Interviewer: The target is a response regulator transcription factor from Actinomycetes, possibly just one domain: MEVVHLTRTELLVLRELTTGQTLAKVAGTTFTSVNTIKTHVRSIYRKLGVGSRAEAIARARELRLLK

The starting binder is an antibody Fv: VH: EVQLVESGGGVVQPGGSLRLSCAASGFTLSSYDMHWVRQAPGKGLEWVSVIESVNGETYYADSVKGRFSISRDDSKNSLYLQMNSLRTEDTALYYCAKDEDYDDEEDLSYFFAMDVWGQGTTVTVSS VL: QSVLTQPPSASGTPGQRVTISCSGSSSNFGSSLVNWYQQLPGTAPKLLIYSNSSRASGVPDRFSGSKSGTSASLAISGLQSEDEADYYCAANKLGGGYVFGGGTKLTVL

This is the structural model for those sequences.
Amino acid sequence: MEVVHLTRTELLVLRELTTGQTLAKVAGTTFTSVNTIKTHVRSIYRKLGVGSRAEAIARARELRLLK
Amino acid sequence: EVQLVESGGGVVQPGGSLRLSCAASGFTLSSYDMHWVRQAPGKGLEWVSVIESVNGETYYADSVKGRFSISRDDSKNSLYLQMNSLRTEDTALYYCAKDEDYDDEEDLSYFFAMDVWGQGTTVTVSS
Amino acid sequence: QSVLTQPPSASGTPGQRVTISCSGSSSNFGSSLVNWYQQLPGTAPKLLIYSNSSRASGVPDRFSGSKSGTSASLAISGLQSEDEADYYCAANKLGGGYVFGGGTKLTVL
Repeated sequence: MEVVHLTRTELLVLRELTTGQTLAKVAGTTFTSVNTIKTHVRSIYRKLGVGSRAEAIARARELRLLK
Repeated sequence: EVQLVESGGGVVQPGGSLRLSCAASGFTLSSYDMHWVRQAPGKGLEWVSVIESVNGETYYADSVKGRFSISRDDSKNSLYLQMNSLRTEDTALYYCAKDEDYDDEEDLSYFFAMDVWGQGTTVTVSS
Repeated sequence: QSVLTQPPSASGTPGQRVTISCSGSSSNFGSSLVNWYQQLPGTAPKLLIYSNSSRASGVPDRFSGSKSGTSASLAISGLQSEDEADYYCAANKLGGGYVFGGGTKLTVL
């Protein structure tokens, strides 16, 4: 099994995705722009080999990236 | 009209190098994820590499990692593939392909889907 | 290694419904969005289906895609002679890339 390495920031963003919050809300909470959050979400999806929020959460659970 | 034209293919010996070019027209190349895909004679499609529009991040197939390098030149609206340490199994028709810009922050959907392809340029690696 | 497995060939007669399967070699495939491409003889590939089931622009509605668990399916109803082509499934790859299936050669009898 290939090891997936998410950065600390990517793990934080991934956890926010599980809460159902919009990217705008996540950006506001972290004092960053929506475009910055989108960059992290794209990177998460690429590293997990997925294309949607539901898939990202499912893959992250399969790989035990969420606690 | 959106078009992609590949060039730079040719015949090269094993261990050699070759640089492929892909000229884009009808759209701004740097606004989209851009791919190289190859097809060996009589075989299926093999994805080779992508350069992403955001931050210019690159990804490679395991078969080419460390040997191939994807890049772009925004001023020439062109994509490149530098191929080093070529092997006979690199012999193929090389396509340049544009990804669909499916960036929906409300749906949070980001995936690769290549909607425009060039006609390809042929690379032959033989001794 | 993530490998997308397709039958190497499929066939049907005009008017029939044909299904082409695509399955991942690992349990993680169940989490992936699947795209389908058509390649007519001597031409570049063409996107048919993206995101499991969405048709690309200009694709007739007799082409449909679905995914259940670790298996994805391309269905072609009302089969026509011009549907004779190679069909590839593809998905995003764990670790940041993309992968095509081995391809299915569809013959219309």

Where do they meet?

Designer: Every structure and outcome here is a computed prediction, with nothing measured at the bench. The site is largely helical. VH surrounds the target's Arg46 and lays CDR-H3 across Leu23, Arg42 and Tyr45, while VL covers the stretch from Lys47 to Gly51. Numbering is sequential along each chain, and residues without a VH or VL label are the target's.

Interviewer: What happens with phenylalanine in place of VH Leu108, tryptophan in place of VL Asn28, valine in place of VL Leu33 and aspartate in place of VL Gly95?

Designer: The originals touch, respectively, Leu23, Tyr45 and Arg53; Arg59; Gly51 and Glu55; and Lys47. The mutant underperforms in silico. No reliable pose emerges, so contacts cannot explain why.

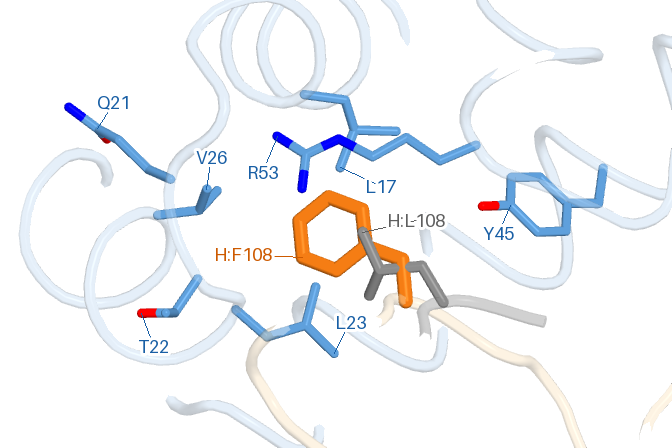
Phenylalanine in place of VH Leu108 near Leu23 and Arg53, with the old side chain gray, the new one orange and target residues blue. These views use one predicted model apiece and draw its polar contacts as dashes; the text goes by what most predictions agree on, which may be fewer bonds.

Interviewer: And valine in place of VH Tyr110, with glycine in place of VL Ser31?

Designer: The tyrosine lies against Val41, Arg42 and Tyr45, the serine against Arg59. This mutant comes out far ahead in the prediction and becomes the best design so far. Valine retains Arg42, Tyr45 and a backbone hydrogen bond with Gly51, glycine makes little contact, and VH Glu57 gains a salt bridge to Lys47. Smaller residues may let the loops settle better, though neither swap is isolated.

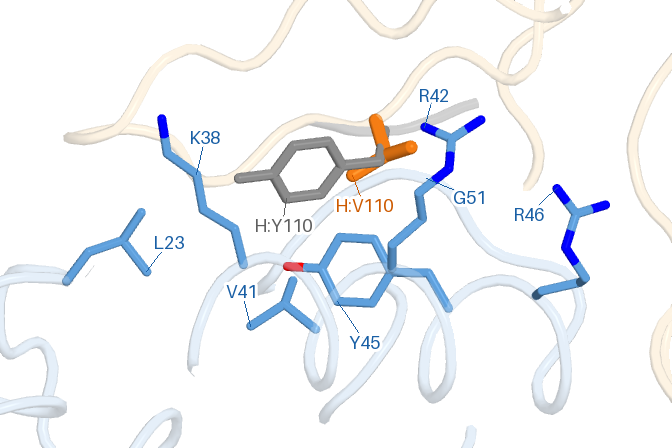
Valine in place of VH Tyr110, near Arg42 and Tyr45.

Interviewer: On that background, glutamate in place of VH Asp99 and phenylalanine in place of VH Asp103?

Designer: The first pairs with Arg42 and Arg46; the second only grazes Lys38. The mutant outperforms in silico, so both swaps stay. Glutamate keeps both salt bridges, while phenylalanine covers Leu23, Lys38 and Val41, probably burying a nonpolar patch that aspartate cannot use.

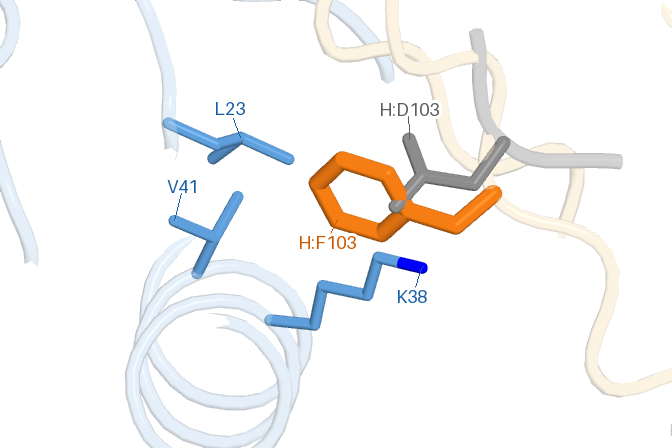
Phenylalanine in place of VH Asp103, near Leu23, Lys38 and Val41.

Interviewer: What about asparagine in place of VH Asp101 and isoleucine in place of VL Leu94?

Designer: The aspartate has a backbone hydrogen bond to Arg42; the leucine touches Met1, Val4 and Leu48. The prediction hardly moves, so neither is kept. Isoleucine reaches more residues, including Leu63, while asparagine loses the bond, perhaps an even trade.

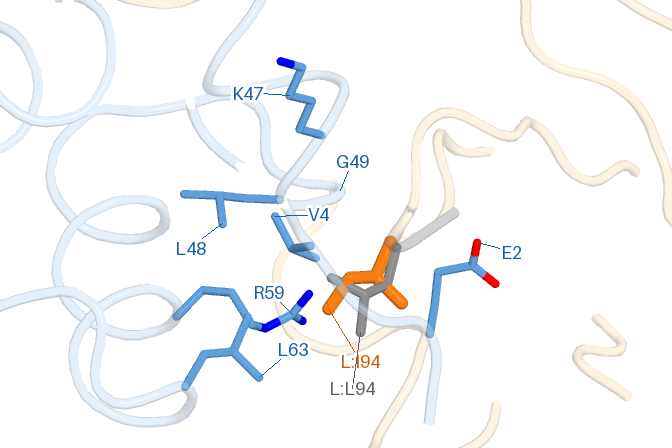
Isoleucine in place of VL Leu94, near Val4, Leu48 and Leu63.

Interviewer: Aspartate in place of both VH Val50 and VH Glu52?

Designer: The valine brushes Arg46, and the glutamate forms a salt bridge with it. The pair is expected to hurt. VH Asp50 takes over the bridge, but VH Asp52 scarcely reaches, and VL Gly96 loses its backbone bond to Arg46. Placement of the charge seems to matter.

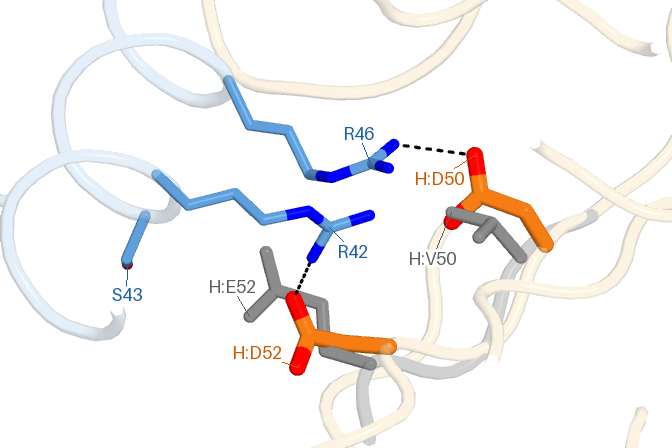
Aspartate in place of VH Val50 and VH Glu52, near Arg46.

Interviewer: Glutamate in place of VH Asp33, with aspartate in place of VL Gly96?

Designer: Both hold Arg46, by a salt bridge and a backbone bond respectively. This comes out behind in the prediction. The bridge survives, but VL Asp96 has no stable contact, making the lost bond a plausible cause.

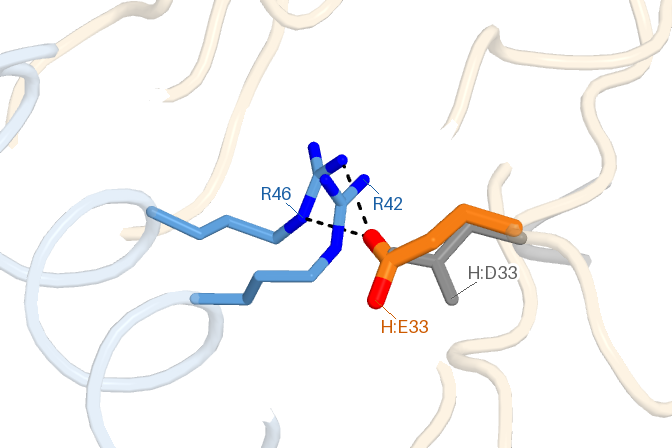
Glutamate in place of VH Asp33, near Arg42 and Arg46.

Interviewer: How about asparagine in place of VH Val54 and arginine in place of VH Leu108?

Designer: The valine rests on Thr39, the leucine on Leu23 and Arg53. The swaps are predicted to be tolerated, without gain, and are not kept. Those contacts persist, and arginine's new bond to the Gln21 backbone may be offset by repulsion from Arg53.

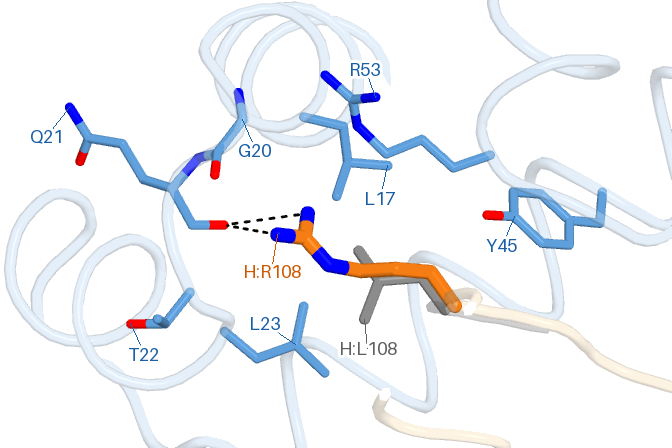
Arginine in place of VH Leu108, near Gln21 and Arg53.

Interviewer: Take tyrosine in place of VH Asp33, tryptophan in place of VH His35, aspartate in place of VL Ser32 and serine in place of VL Leu94.

Designer: VH Asp33 pairs with Arg46, which the histidine skims. VL Ser32 grazes the Gly49 loop, and the leucine touches Met1, Val4 and Leu48. The mutant is predicted to be very damaging. Both rings meet Arg46, but its salt bridges to VH positions 33 and 52 vanish, and the new serine trades nonpolar packing for Glu2. Either loss could be costly.

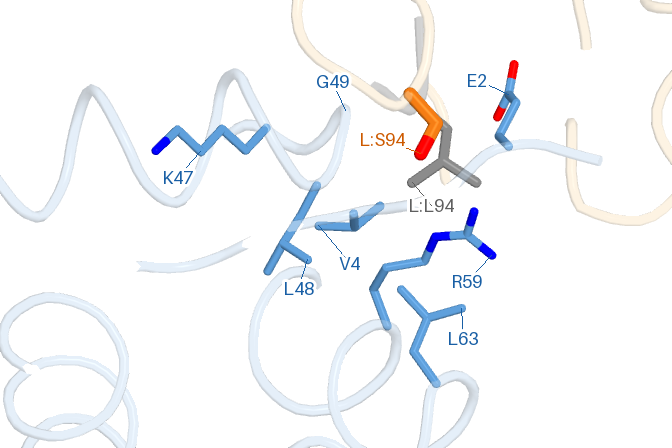
Serine in place of VL Leu94, near Glu2, Val4 and Leu48.

Interviewer: Now valine in place of VH Glu105, glutamine in place of VH Leu108, leucine in place of VH Phe112 and asparagine in place of VL Ser32?

Designer: The first two touch Leu23, with the glutamate also bridging to Lys38. The phenylalanine spans Arg42, Tyr45 and Arg46, and the serine skims the Gly49 loop. This falls far behind in the prediction. Both Leu23 contacts and the bridge disappear, and VH Leu112 reaches only Arg46, suggesting a looser CDR-H3.

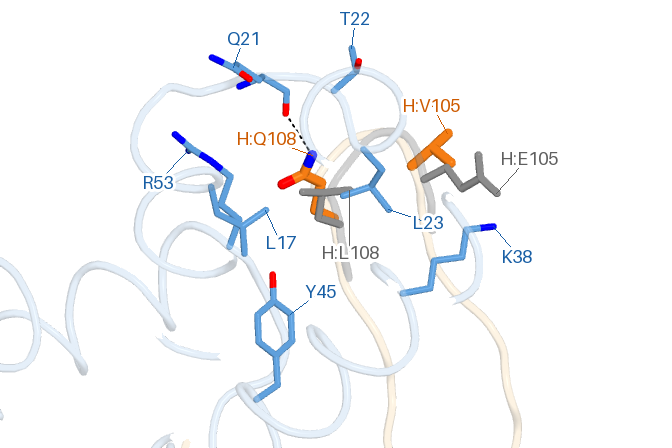
Glutamine in place of VH Leu108 and valine in place of VH Glu105, near Leu23, Lys38 and Arg53.

Interviewer: Aspartate in place of VH Phe103, with phenylalanine in place of VH Val110?

Designer: The existing ring covers Leu23, Lys38 and Val41; the valine meets Arg42 and Tyr45. The mutant underperforms in silico. Aspartate pairs with Lys38 and the new ring reaches Val41, but neither touches Leu23. A ring here apparently cannot replace the one removed.

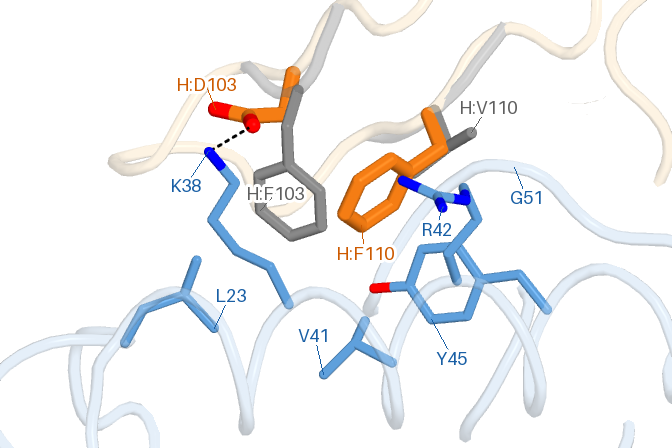
Phenylalanine in place of VH Val110 and aspartate in place of VH Phe103, near Lys38, Val41 and Tyr45.

Interviewer: Consider leucine in place of both VH Glu52 and VH Phe112, glutamine in place of VH Glu100 and glycine in place of VL Ser32.

Designer: In order, they bridge to Arg46; span Arg42, Tyr45 and Arg46; bond to Arg42; and brush the Gly49 loop. The set is expected to hurt badly. Glutamine keeps its bond, but the leucines give up an Arg46 salt bridge and the Tyr45 contact, the likeliest causes.

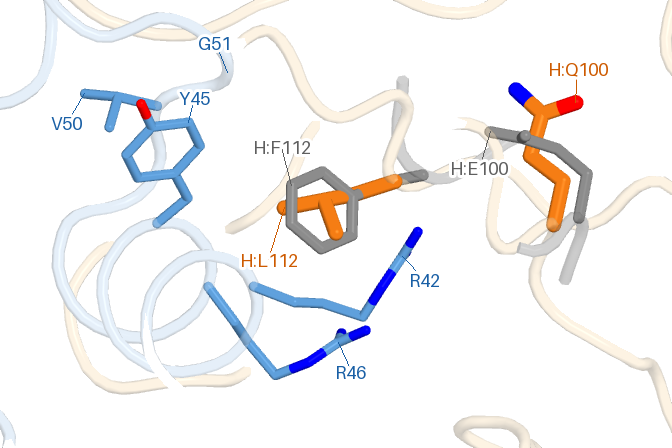
Leucine in place of VH Phe112 and glutamine in place of VH Glu100, near Arg42, Tyr45 and Arg46.

Interviewer: Glutamate in place of VH Phe103 and aspartate in place of VL Ser27?

Designer: The ring sits on the Leu23 patch, and the serine just reaches Arg59. The mutant comes out behind in the prediction. Aspartate stays marginal and glutamate pairs with Lys38, which again seems a poor exchange for nonpolar packing.

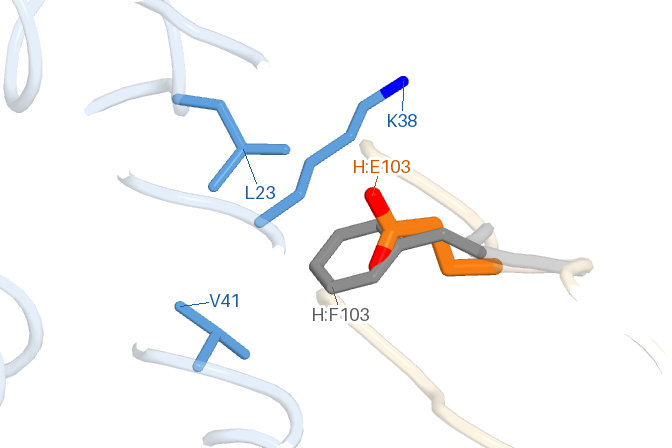
Glutamate in place of VH Phe103, near Leu23, Lys38 and Val41.

Interviewer: What of threonine in place of VH Asn55, arginine in place of VH Tyr102, tyrosine in place of VH Phe111 and lysine in place of VL Gly97?

Designer: The asparagine grazes Ser43, VH Tyr102 has a backbone bond to Arg42, and the others lack stable contacts. The combination is predicted to be advantageous and becomes the best design so far. Arginine preserves the bond, lysine forms a salt bridge with Glu2, and VL Ser32 bonds to the Gly49 backbone. Those additions may explain it, but no single swap can be credited.

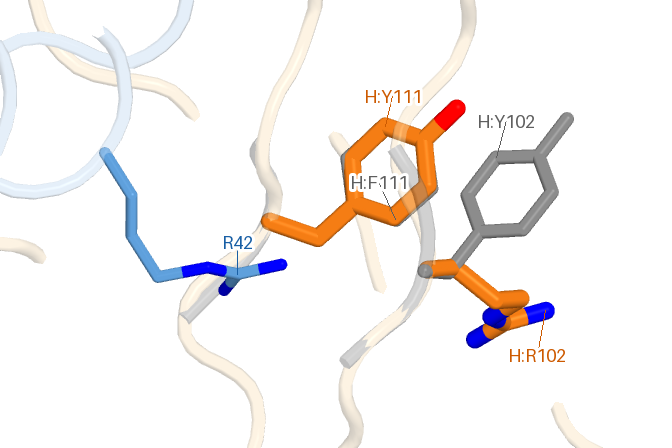
Arginine in place of VH Tyr102 and tyrosine in place of VH Phe111, with Arg42.

Interviewer: From there, serine in place of VH Tyr59, tyrosine in place of VH Phe103, tryptophan in place of VH Leu108 and proline in place of VL Leu33?

Designer: These touch Arg46; the Leu23 patch; Leu23 and Arg53; and Gly51. In silico, the mutant underperforms. Tryptophan spreads widely, but serine leaves Arg46 and the new tyrosine leaves Leu23, losses that may outweigh the added surface.

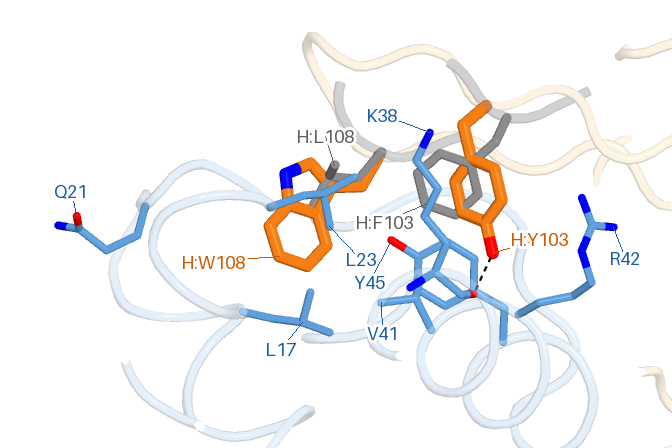
Tryptophan in place of VH Leu108 and tyrosine in place of VH Phe103, near Leu17, Leu23 and Val41.

Interviewer: Lysine in place of VH Val54 and aspartate in place of VH Ser109?

Designer: The valine contacts Thr39; the serine skims Tyr45, Gly51 and Ser52. The prediction is level, and neither is kept. Lysine still meets Thr39, and neither charge finds a partner, which may be why.

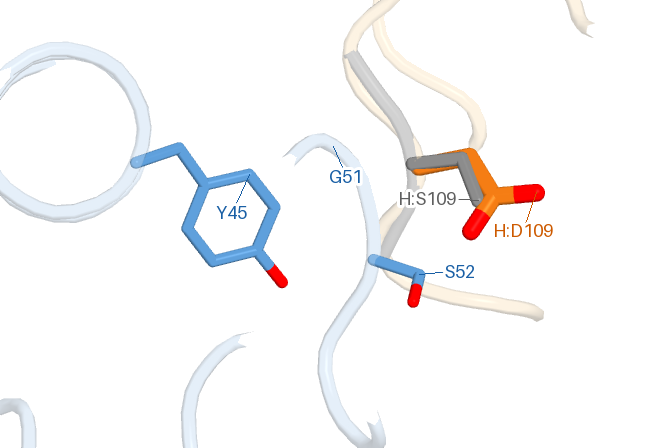
Aspartate in place of VH Ser109, near Gly51 and Ser52.

Interviewer: And proline in place of VH Val54, asparagine in place of VH Asp101, glutamine in place of VL Gly95 and serine in place of VL Gly96?

Designer: The valine meets Thr39; the others make backbone bonds to Arg42, Lys47 and Arg46. The mutant roughly ties in silico and is set aside. Those bonds survive. Glutamine adds Glu2 and Val3 contacts while VL Lys97 loses its bridge, possibly cancelling out.

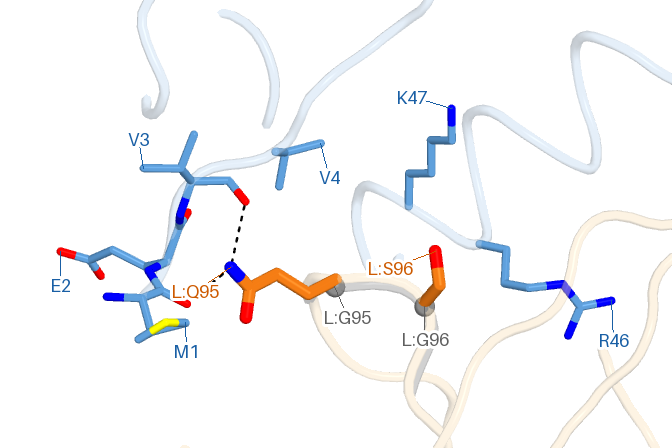
Glutamine in place of VL Gly95 and serine in place of VL Gly96, near Glu2, Arg46 and Lys47.

Interviewer: Glutamine in place of VL Lys93, with isoleucine in place of VL Leu94?

Designer: The lysine brushes Arg46 and Gly49; the leucine lies on Glu2, Val4 and Leu48. The pair is predicted to be neutral and is not adopted. Glutamine remains peripheral, and isoleucine keeps Val4 and Leu48, apparently doing the same job.

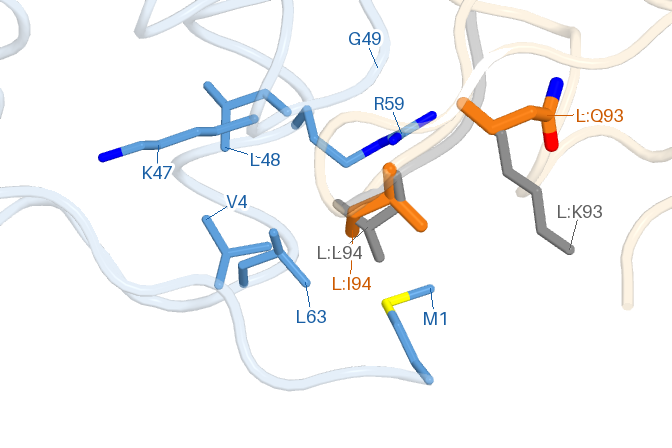
Isoleucine in place of VL Leu94 and glutamine in place of VL Lys93, near Val4, Leu48 and Gly49.

Interviewer: Histidine in place of VH Glu100 and leucine in place of VH Phe112?

Designer: The glutamate now only grazes Arg42, while the ring spans Arg42, Tyr45 and Arg46. This is expected to hurt. Histidine gains a backbone bond to Arg42, but leucine retains only Arg46, probably lacking the ring's breadth.

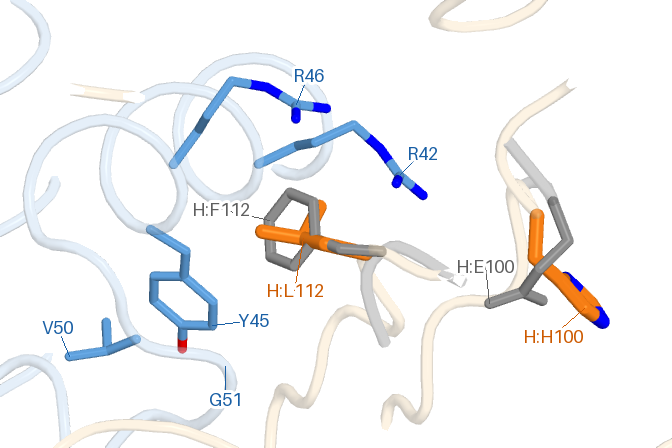
Leucine in place of VH Phe112 and histidine in place of VH Glu100, near Arg42, Tyr45 and Arg46.

Interviewer: Which design is best overall?

Designer: The one carrying VH Thr55, VH Glu99, VH Arg102, VH Phe103, VH Val110, VH Tyr111, VL Gly31 and VL Lys97. It comes out far ahead of the start in the prediction, with a confidently modelled interface: VH: EVQLVESGGGVVQPGGSLRLSCAASGFTLSSYDMHWVRQAPGKGLEWVSVIESVTGETYYADSVKGRFSISRDDSKNSLYLQMNSLRTEDTALYYCAKEEDRFDEEDLSVYFAMDVWGQGTTVTVSS VL: QSVLTQPPSASGTPGQRVTISCSGSSSNFGGSLVNWYQQLPGTAPKLLIYSNSSRASGVPDRFSGSKSGTSASLAISGLQSEDEADYYCAANKLGGKYVFGGGTKLTVL

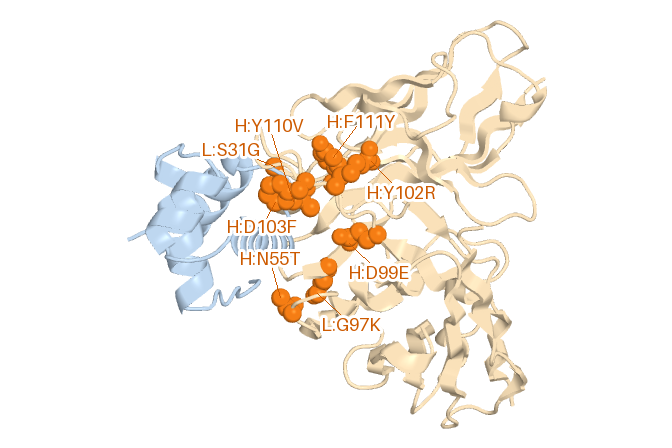
The whole final complex, with the target pale blue, the binder pale orange and side chains that differ from the start as orange spheres.

Interviewer: So what does this target want from a binder?

Designer: The swaps come in groups, so the lessons are inferences. The predictions favor acidic side chains around Arg46, from VH Asp33, VH Glu52 and VH Glu99, the last also pairing with Arg42. They favor phenylalanine at VH 103 over Leu23 and Val41, another at VH 112 against Tyr45, and compact valine at VH 110, with VH Glu105 and VH Leu108 adding cover on Leu23. In VL, they favor leucine or isoleucine at 94, intact backbone bonds at 95 and 96, and possibly lysine at 97 for Glu2.

They disfavor removing or shortening VH Glu52, acids at VH 103 or VL 96, and leucine at VH 112. Added bulk or a new salt bridge is not expected to repay giving up those central contacts.